# Fitting a nanobody to a glutathione S-transferase domain protein

A surface that mixes carboxylates with hydrophobic side chains poses a double problem. Covering its nonpolar groups is favorable, but covering a charge strips away water that the binder must replace with polar partners. The site considered here was such a surface, formed by helices and loops of a glutathione S-transferase subfamily 4 C-terminal domain-containing protein from Gammaproteobacteria.

Target sequence: MRSDLMPIREERPTDVVFAGAKKAPLTAEGKASAEKLFAMAEHLLVLGQPNLFGEWCIADTDLALMINRLVLHGDEVPERLVDYATFQWQRASVQRFIALSAKQSG

Starting binder, a nanobody of 122 residues: QVQLVESGGALVQPGGSLRLSCAASGFTDDTYYDRWYRQAPGKEREWVAGIAGAGNSTSYEDSVEGRFTISRDDARNTVYLQMNSLKPEDTAVYYCTKLTLDESTYRFTYYWGQGTQVTVSS

Computed backbone of the complex, before any changes:
């Protein structure tokens, strides 16, 4: 069956990312979904340095945004993944992407 | 104006104990993560321990788990690292860090102290 990352997206929606919204603590389903995300990300990062494939690529943006739904809420996230996600978050290209994504439906 | 000051580093014998302190001042943003790092001579800096959220979620590097305990005293704005069963391999400069978020810009800022030397003589 499909990857069950939907609880993270539901419990940490885009207003957490773009508007600083605070939500309820993660449910058991949200924590299980987060653990799946962390396991996947930690496996992928063994393959690459601070970026998934040595040099920055667009996949780093996608993974970092998923992790940052949790980090921007202050949830428990493994140290290495916090560092990865916050590093990627602060790249100028990522900041431009986030700003464009906040206005994309306009 | 924001400042982190480590203290408590000393020379100790193997098997001994130390408690490091990280006093914070001038911080107005909420802290998302508090951590300790260390750097031994000739080695890269490595993460040692961390606290996330309200101080209920602690984590440790494998080689120190069971020997080191990170804790936070919010009333004193101080983070501690209790180090027991010290080994020569624990010899390093220890740094505390805070990760904060500026809510108006959504940018993370890492703050680092100056470090405190821990030496475990064999």
């Amino acid at each position: 069956m499909r990857s069950d990352l939907m609880p993270i997206r539901e419990e940490r929606p885009t207003d957490v990312v773009f508007a600083g919204a605070k939500k309820a603590p993660l449910t058991a389903e949200g924590k299980a979904s987060a653990e799946k995300l962390f396991a996947m990300a930690e496996h992928l990062l063994v393959l690459g340095q601070p970026n998934l494939f040595g040099e920055w690529c667009i996949a780093d943006t996608d993974l970092a945004l998923m992790i940052n739904r949790l980090v921007l809420h202050g949830d428990e996230v493994p140290e290495r993944l916090v560092d990865y996600a916050t590093f990627q978050w602060q790249r100028a290209s990522v900041q431009r992407f986030i700003a464009l994504s906040a206005k994309q439906s306009g | 104006q924001v400042q982190l000051v480590e203290s408590g580093g000393a020379l100790v014998q193997p098997g001994g104990s130390l408690r490091l302190s990280c006093a914070a001042s001038g911080f107005t943003d909420d802290t998302y993560y508090d951590r300790w790092y260390r750097q031994a001579p000739g080695k890269e800096r490595e993460w040692v321990a961390g606290i996330a959220g309200a101080g209920n979620s602690t984590s440790y590097e494998d080689s120190v788990e069971g020997r080191f305990t990170i804790s936070r005293d919010d009333a004193r704005n101080t983070v501690y690292l209790q180090m027991n069963s010290l080994k020569p391999e624990d010899t390093a400069v220890y740094y505390c860090t805070k990760l904060t978020l500026d809510e108006s810009t959504y940018r993370f800022t890492y703050y680092w102290g100056q470090g405190t030397q821990v030496t475990v003589s064999s």

All effects were computational: structures and outcomes alike came from prediction, not from an assay. At each step a script edited the best binder so far, called the baseline. Residues are numbered sequentially along each chain, not by an antibody scheme.

## Step 1: Tyr110His

Tyr110, in the binder's CDR3 loop, hydrogen-bonded to target Asp83 and Thr86. Introducing Tyr110His gave a steep decline in predicted binding. The variant could not be placed reliably on the target. Histidine can form hydrogen bonds, but it was probably too short to stand in for the tyrosine hydroxyl.

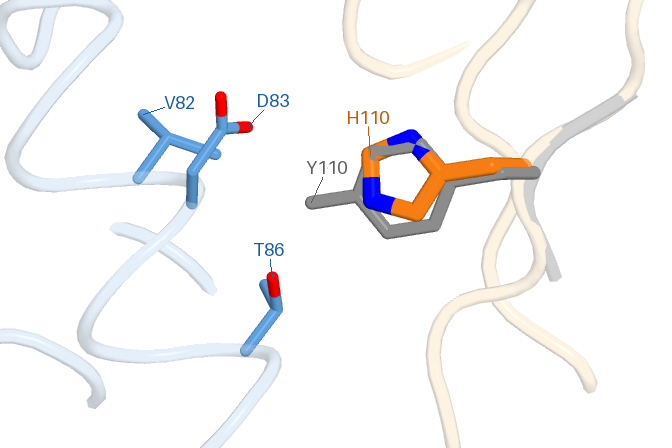
Tyr110His laid onto the earlier pose, with the old side chain gray, the new one orange, and target Val82, Asp83 and Thr86 blue. Each close-up shows one of several predicted models, with close polar atoms joined by dashes; some don't hold up in repeat predictions, and the text doesn't count them.

## Step 2: Tyr33Leu

In CDR1, Tyr33 hydrogen-bonded to the backbone of target Asp75 and rested against target Val82. The Tyr33Leu variant was predicted to bind far less avidly than the baseline. No dependable complex emerged. Leucine has neither ring nor hydroxyl, so it presumably could not combine packing with a polar contact.

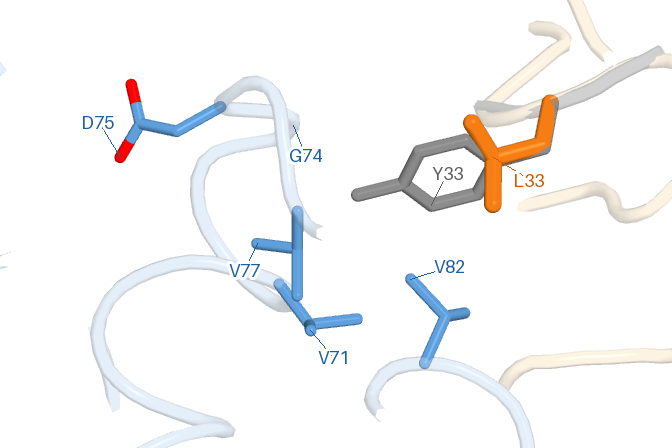
Tyr33Leu on the earlier pose, near target Val71, Asp75 and Val82.

## Step 3: Leu101Phe

The binder was changed by Leu101Phe, at a CDR3 position lying against target Leu72. What followed for predicted binding was no net effect, and the edit was set aside. Phe101 touched both Leu72 and Trp89 of the target, while binder Leu99 gained contact with target Thr86 and binder Tyr106 with target Phe18. Extra contacts alone did not make a better design.

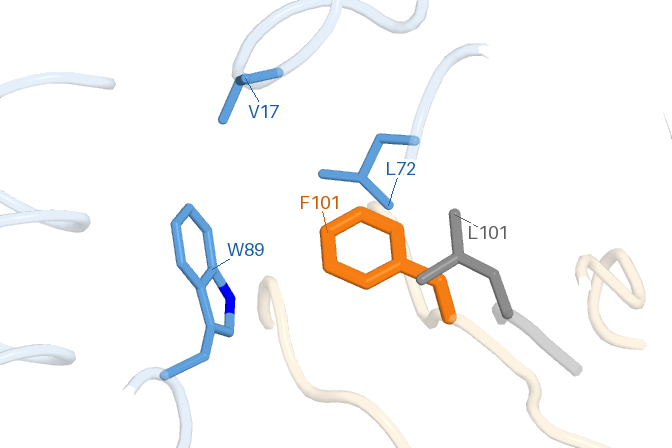
Leu101Phe beside target Val17, Leu72 and Trp89.

## Step 4: Tyr110Leu

This edit put an aliphatic side chain where Tyr110 had bonded to target Asp83 and Thr86. Owing to Tyr110Leu, the modelled complex weakened severely. Its geometry became uncertain, plausibly because leucine offered those polar groups no partner.

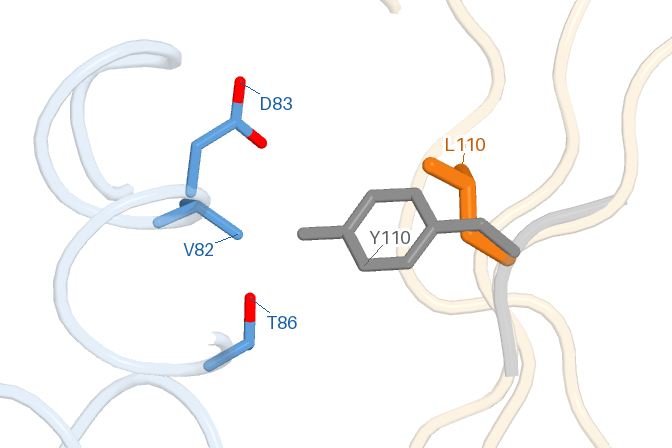
Tyr110Leu on the earlier pose, facing target Val82, Asp83 and Thr86.

## Step 5: Arg107Ala

Arg107 in CDR3 only grazed target Gln90 and Gln95. Against the baseline, the Arg107Ala variant lost heavily on predicted affinity. It had no trustworthy placement, which such light contacts did not explain. Arginine may have supported the loop's shape or supplied useful charge near an acidic surface.

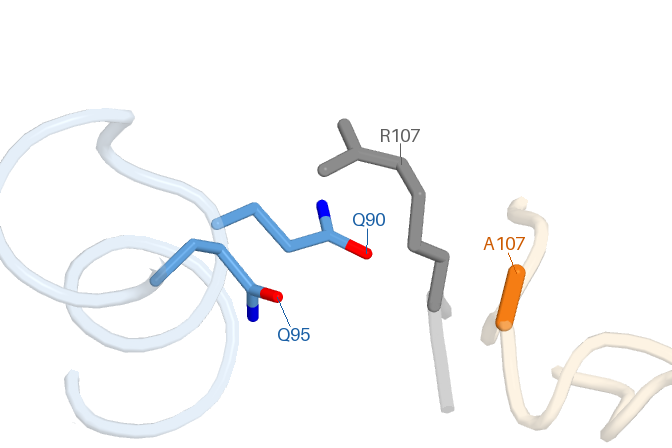
Arg107Ala on the earlier pose, with target Gln90 and Gln95.

## Step 6: Tyr106Leu

Tyr106 in CDR3 used its backbone to hydrogen-bond to target Trp89. Introducing Tyr106Leu brought a large fall in computed binding. The binding mode was left unresolved. Leucine has the same backbone, so the bond alone could not account for this, and the aromatic side chain may have helped to position the loop.

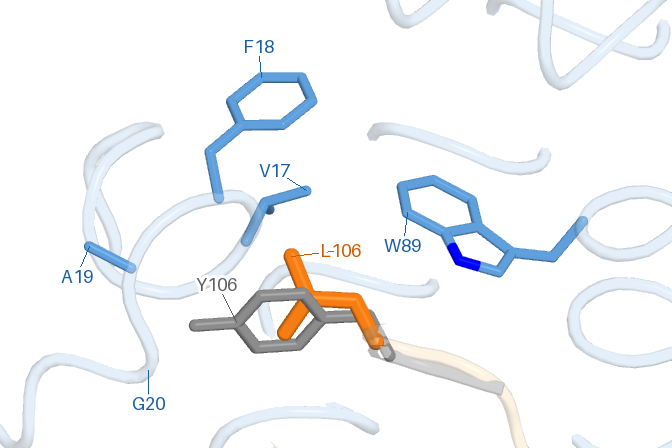
Tyr106Leu near target Val17, Phe18 and Trp89.

## Step 7: Tyr110Ala

Here the binder side chain that reached target Asp83 and Thr86 was cut to a methyl group. The Tyr110Ala variant was expected to bind much less avidly than the baseline. Again no reliable arrangement was found. Histidine, leucine and alanine had all fared badly, suggesting that this position needed a hydroxyl held at the end of a ring.

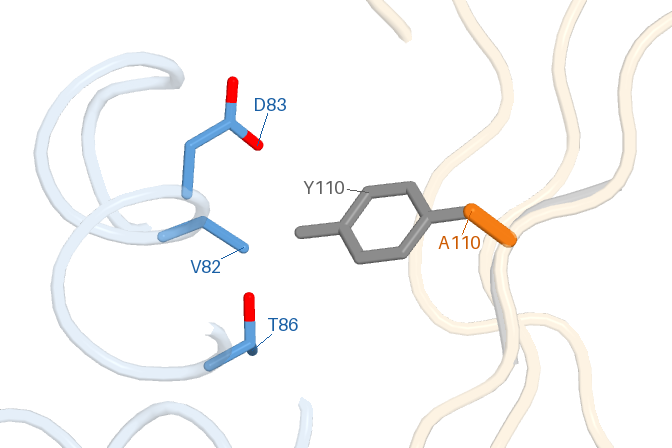
Tyr110Ala on the earlier pose, opposite target Val82, Asp83 and Thr86.

## Step 8: Glu103Tyr

The binder was changed by Glu103Tyr, at a CDR3 residue with no consistent target contact. What followed was enhanced predicted binding, and the variant became the baseline. Tyr103 lay against target Gly20, and binder Tyr106 gained packing and a hydrogen bond to the backbone at target Phe18. The ring probably extended the interface, although removing a negative charge near an acidic site could also have helped.

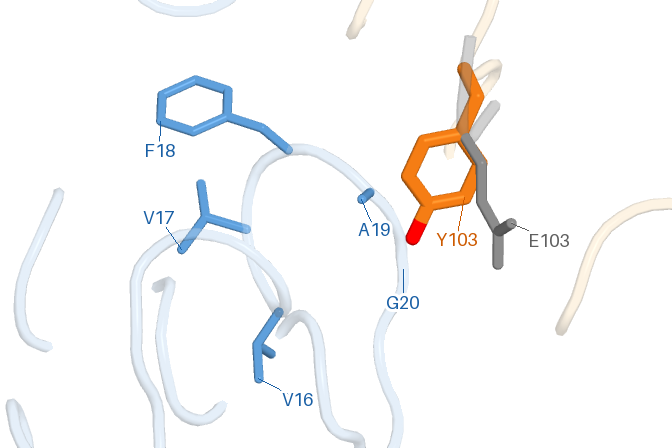
Glu103Tyr, with the old binder laid onto the new pose, beside target Val16 through Gly20.

## Step 9: Ala54Gln

Ala54 in CDR2 sat against target Gly74, their backbones joined by a hydrogen bond. With Ala54Gln, the modelled complex stayed about as strong as before, and alanine was retained. Gln54 leaned on target His73 instead, and binder Tyr110 lost its bond to target Thr86. The position apparently had room for a longer side chain, with gains and losses roughly cancelling.

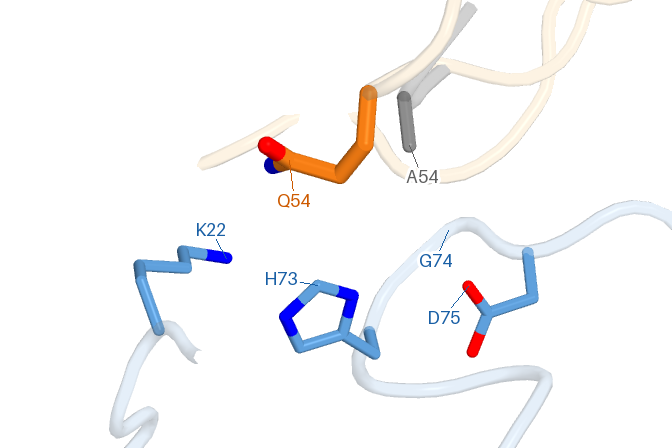
Ala54Gln among target Lys22, His73, Gly74 and Asp75.

## Step 10: Ser57Arg

Ser57 in CDR2 touched target Glu76 and hydrogen-bonded to it. Against the baseline, the Ser57Arg variant lost by a wide margin on computed affinity. No credible pose remained. Arginine beside glutamate might suggest a salt bridge, but a gap suited to serine was probably too narrow for it.

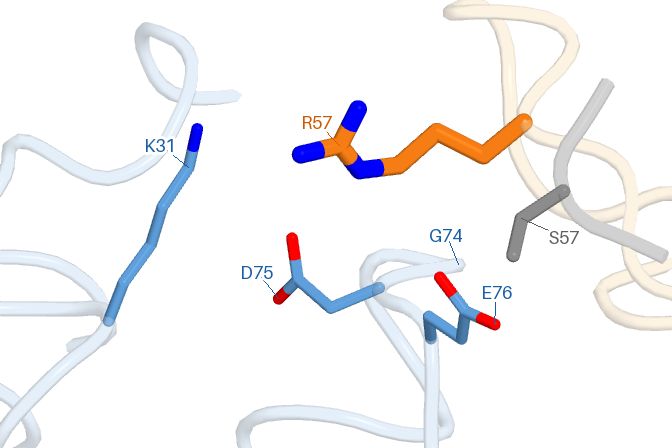
Ser57Arg with target Lys31, Asp75 and Glu76.

## Step 11: Ala52Leu

Ala52 in CDR2 brushed the target loop of Gly74, Asp75 and Glu76. Introducing Ala52Leu produced a sharp decline in predicted binding. The partners could no longer be positioned with confidence. The likely cause was crowding, since a light contact does not guarantee room for a branched side chain.

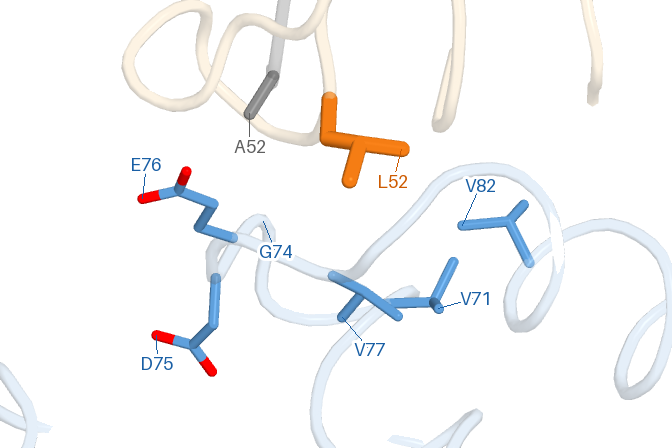
Ala52Leu beside target Gly74, Asp75, Glu76 and Val77.

## Step 12: Leu99Asn

Leu99 in CDR3 made only glancing contact with target Val82 and Thr86. The Leu99Asn variant was predicted to bind far less avidly than the baseline. It yielded no convincing complex, and the sparse contacts offered little explanation. Leucine may have braced neighboring binder side chains in a setting too nonpolar for an amide.

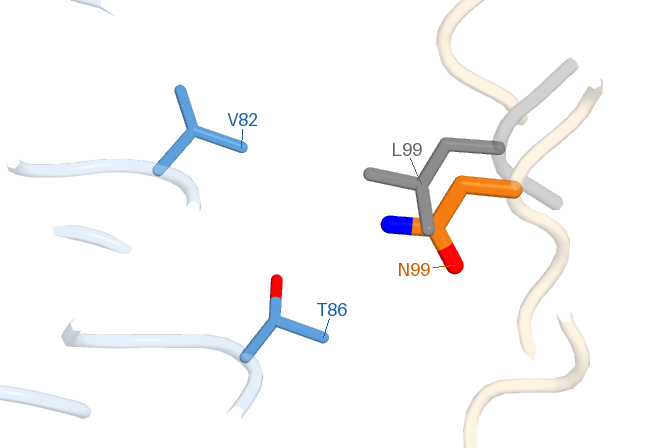
Leu99Asn near target Val82 and Thr86.

## Step 13: Tyr32Leu

The binder was changed by Tyr32Leu, where CDR1 met target Leu72. The predicted consequence was stronger binding, so this edit joined Glu103Tyr in the baseline. Leu32 kept the contact with Leu72. Nearby, binder Tyr33 gained packing against target Gly74 and Asp75, and binder Arg35 gained a hydrogen bond to the backbone of target Glu79. The smaller side chain seemingly let CDR1 settle closer.

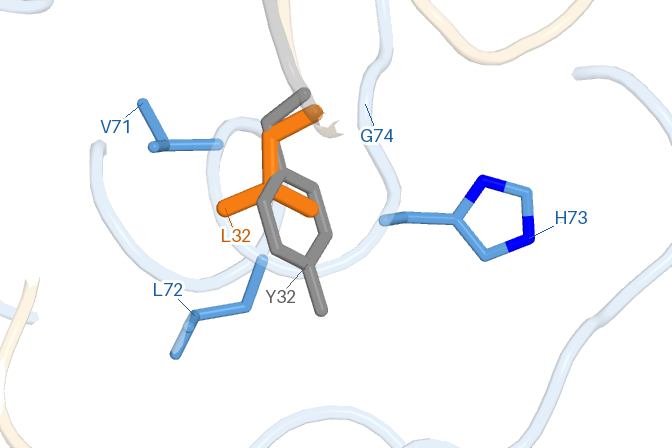
Tyr32Leu alongside target Val71, Leu72, His73 and Gly74.

## Step 14: Leu101Phe

Binder Leu101 still rested on target Leu72. Owing to Leu101Phe, the modelled complex strengthened, and the edit was carried forward. Phe101 spanned target Leu72 and Trp89, binder Phe108 reached target Asn68, and binder Ala54 lost a contact with target His73.

The same edit had been neutral in step 3. Its value thus appeared to depend on Glu103Tyr, Tyr32Leu or both, possibilities that no variant separated.

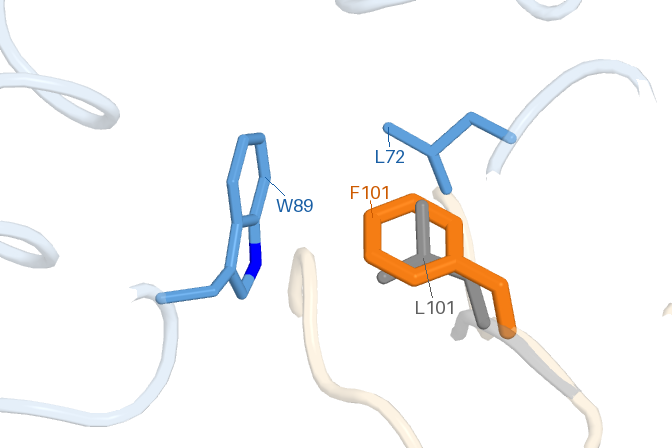
Leu101Phe with target Leu72 and Trp89.

## Step 15: Arg35Val

Arg35 in CDR1 formed a salt bridge with target Asp83, and it lay along target Glu79 while bonding to that residue's backbone. Against the baseline, the Arg35Val variant lost badly on predicted affinity. Its placement was unreliable. Short, uncharged valine presumably left the acidic patch without a counter-charge.

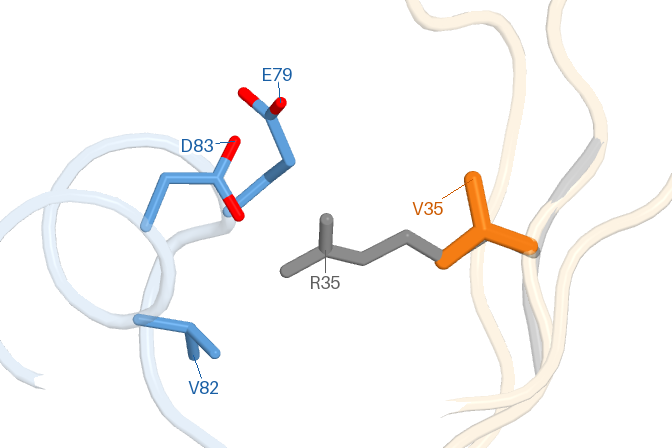
Arg35Val on the earlier pose, facing target Glu79, Val82 and Asp83.

## Step 16: Phe101Ser

Binder Phe101 covered target Leu72 and Trp89. Introducing Phe101Ser gave a decline in predicted binding, so phenylalanine stayed. Ser101 scarcely reached Leu72. Binder Tyr103 lost its bond to the backbone of target Val16 and its packing against target Phe18, and binder Tyr106 lost packing against Trp89. Since leucine had also been serviceable here, hydrophobic bulk probably supported the surrounding loop.

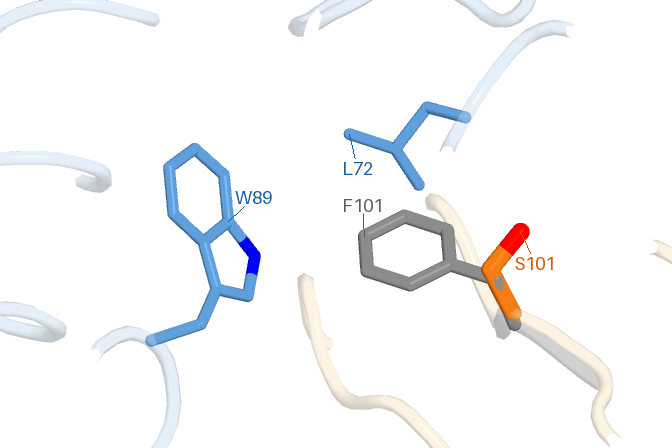
Phe101Ser opposite target Leu72 and Trp89.

## Step 17: Ala52Ser

Binder Ala52 lay just within reach of target Gly74, Asp75 and Glu76. The Ala52Ser variant was expected to bind about as well as the baseline and was not adopted. Ser52 skimmed the same residues, binder Ala54 regained target His73, and binder Ser57 lost its hydrogen bond to Glu76. Taken with the leucine result, this suggested that size mattered more than polarity here.

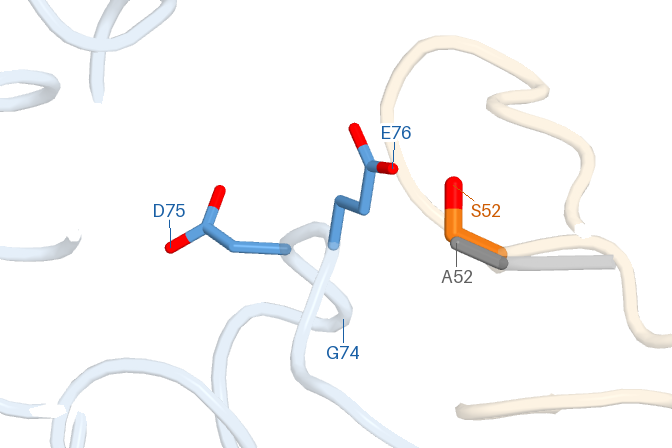
Ala52Ser next to target Gly74, Asp75 and Glu76.

## Step 18: Arg35Asn

The binder was changed by Arg35Asn, replacing the partner of target Glu79 and Asp83 with a neutral amide. What followed for computed binding was severe impairment. No well-defined complex resulted. Polar asparagine, like valine, fell far short, which implied a need for arginine's charge, its reach or both.

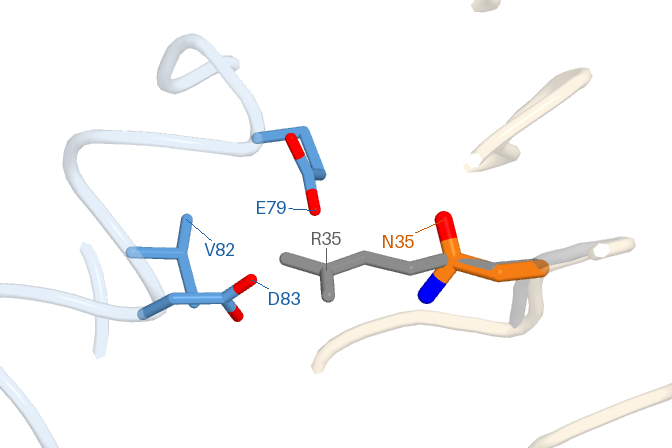
Arg35Asn on the earlier pose, near target Glu79, Val82 and Asp83.

## The best design

The best design came from step 14 and carried Tyr32Leu/Leu101Phe/Glu103Tyr. It ranked far above the start in predicted binding, and its interface was modelled with confidence.

Final sequence: QVQLVESGGALVQPGGSLRLSCAASGFTDDTLYDRWYRQAPGKEREWVAGIAGAGNSTSYEDSVEGRFTISRDDARNTVYLQMNSLKPEDTAVYYCTKLTFDYSTYRFTYYWGQGTQVTVSS

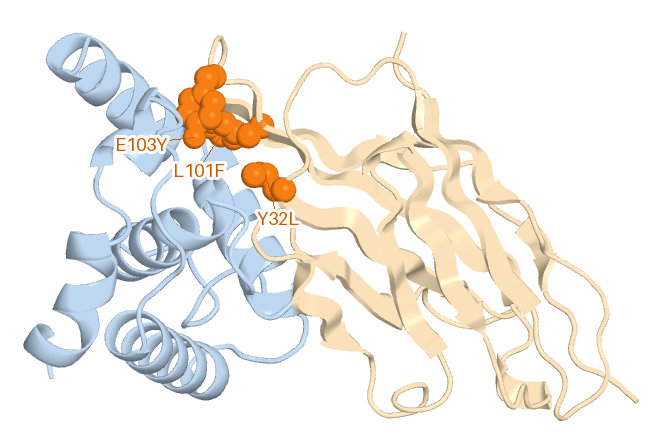
The whole final complex, with the target pale blue, the binder pale orange and the side chains of Tyr32Leu/Leu101Phe/Glu103Tyr as orange spheres.

## What this target wants from a binder

On the acidic part of the site, the predictions favored polar partners of suitable length: binder Arg35 for target Glu79 and Asp83, Tyr110 for target Asp83 and Thr86, Ser57 for target Glu76, and Tyr33 for the backbone of target Asp75.

On the hydrophobic part, they favored binder Leu32 against target Leu72, Phe101 across target Leu72 and Trp89, and tyrosines at binder positions 103 and 106 around target Phe18. Binder Phe108 also packed broadly around target Leu72 and Trp89, the framework's Tyr37 and Trp47 met target Glu79, and binder Asp30 paired with target Lys22, but none of these was varied.

The predictions disfavored bulk at binder positions 52 and 57, shorter replacements for Tyr33, Arg35, Tyr106 or Tyr110, and small polar residues at 99 and 101. They also favored keeping Arg107, which, like Leu99, mattered far more than its light contacts suggested.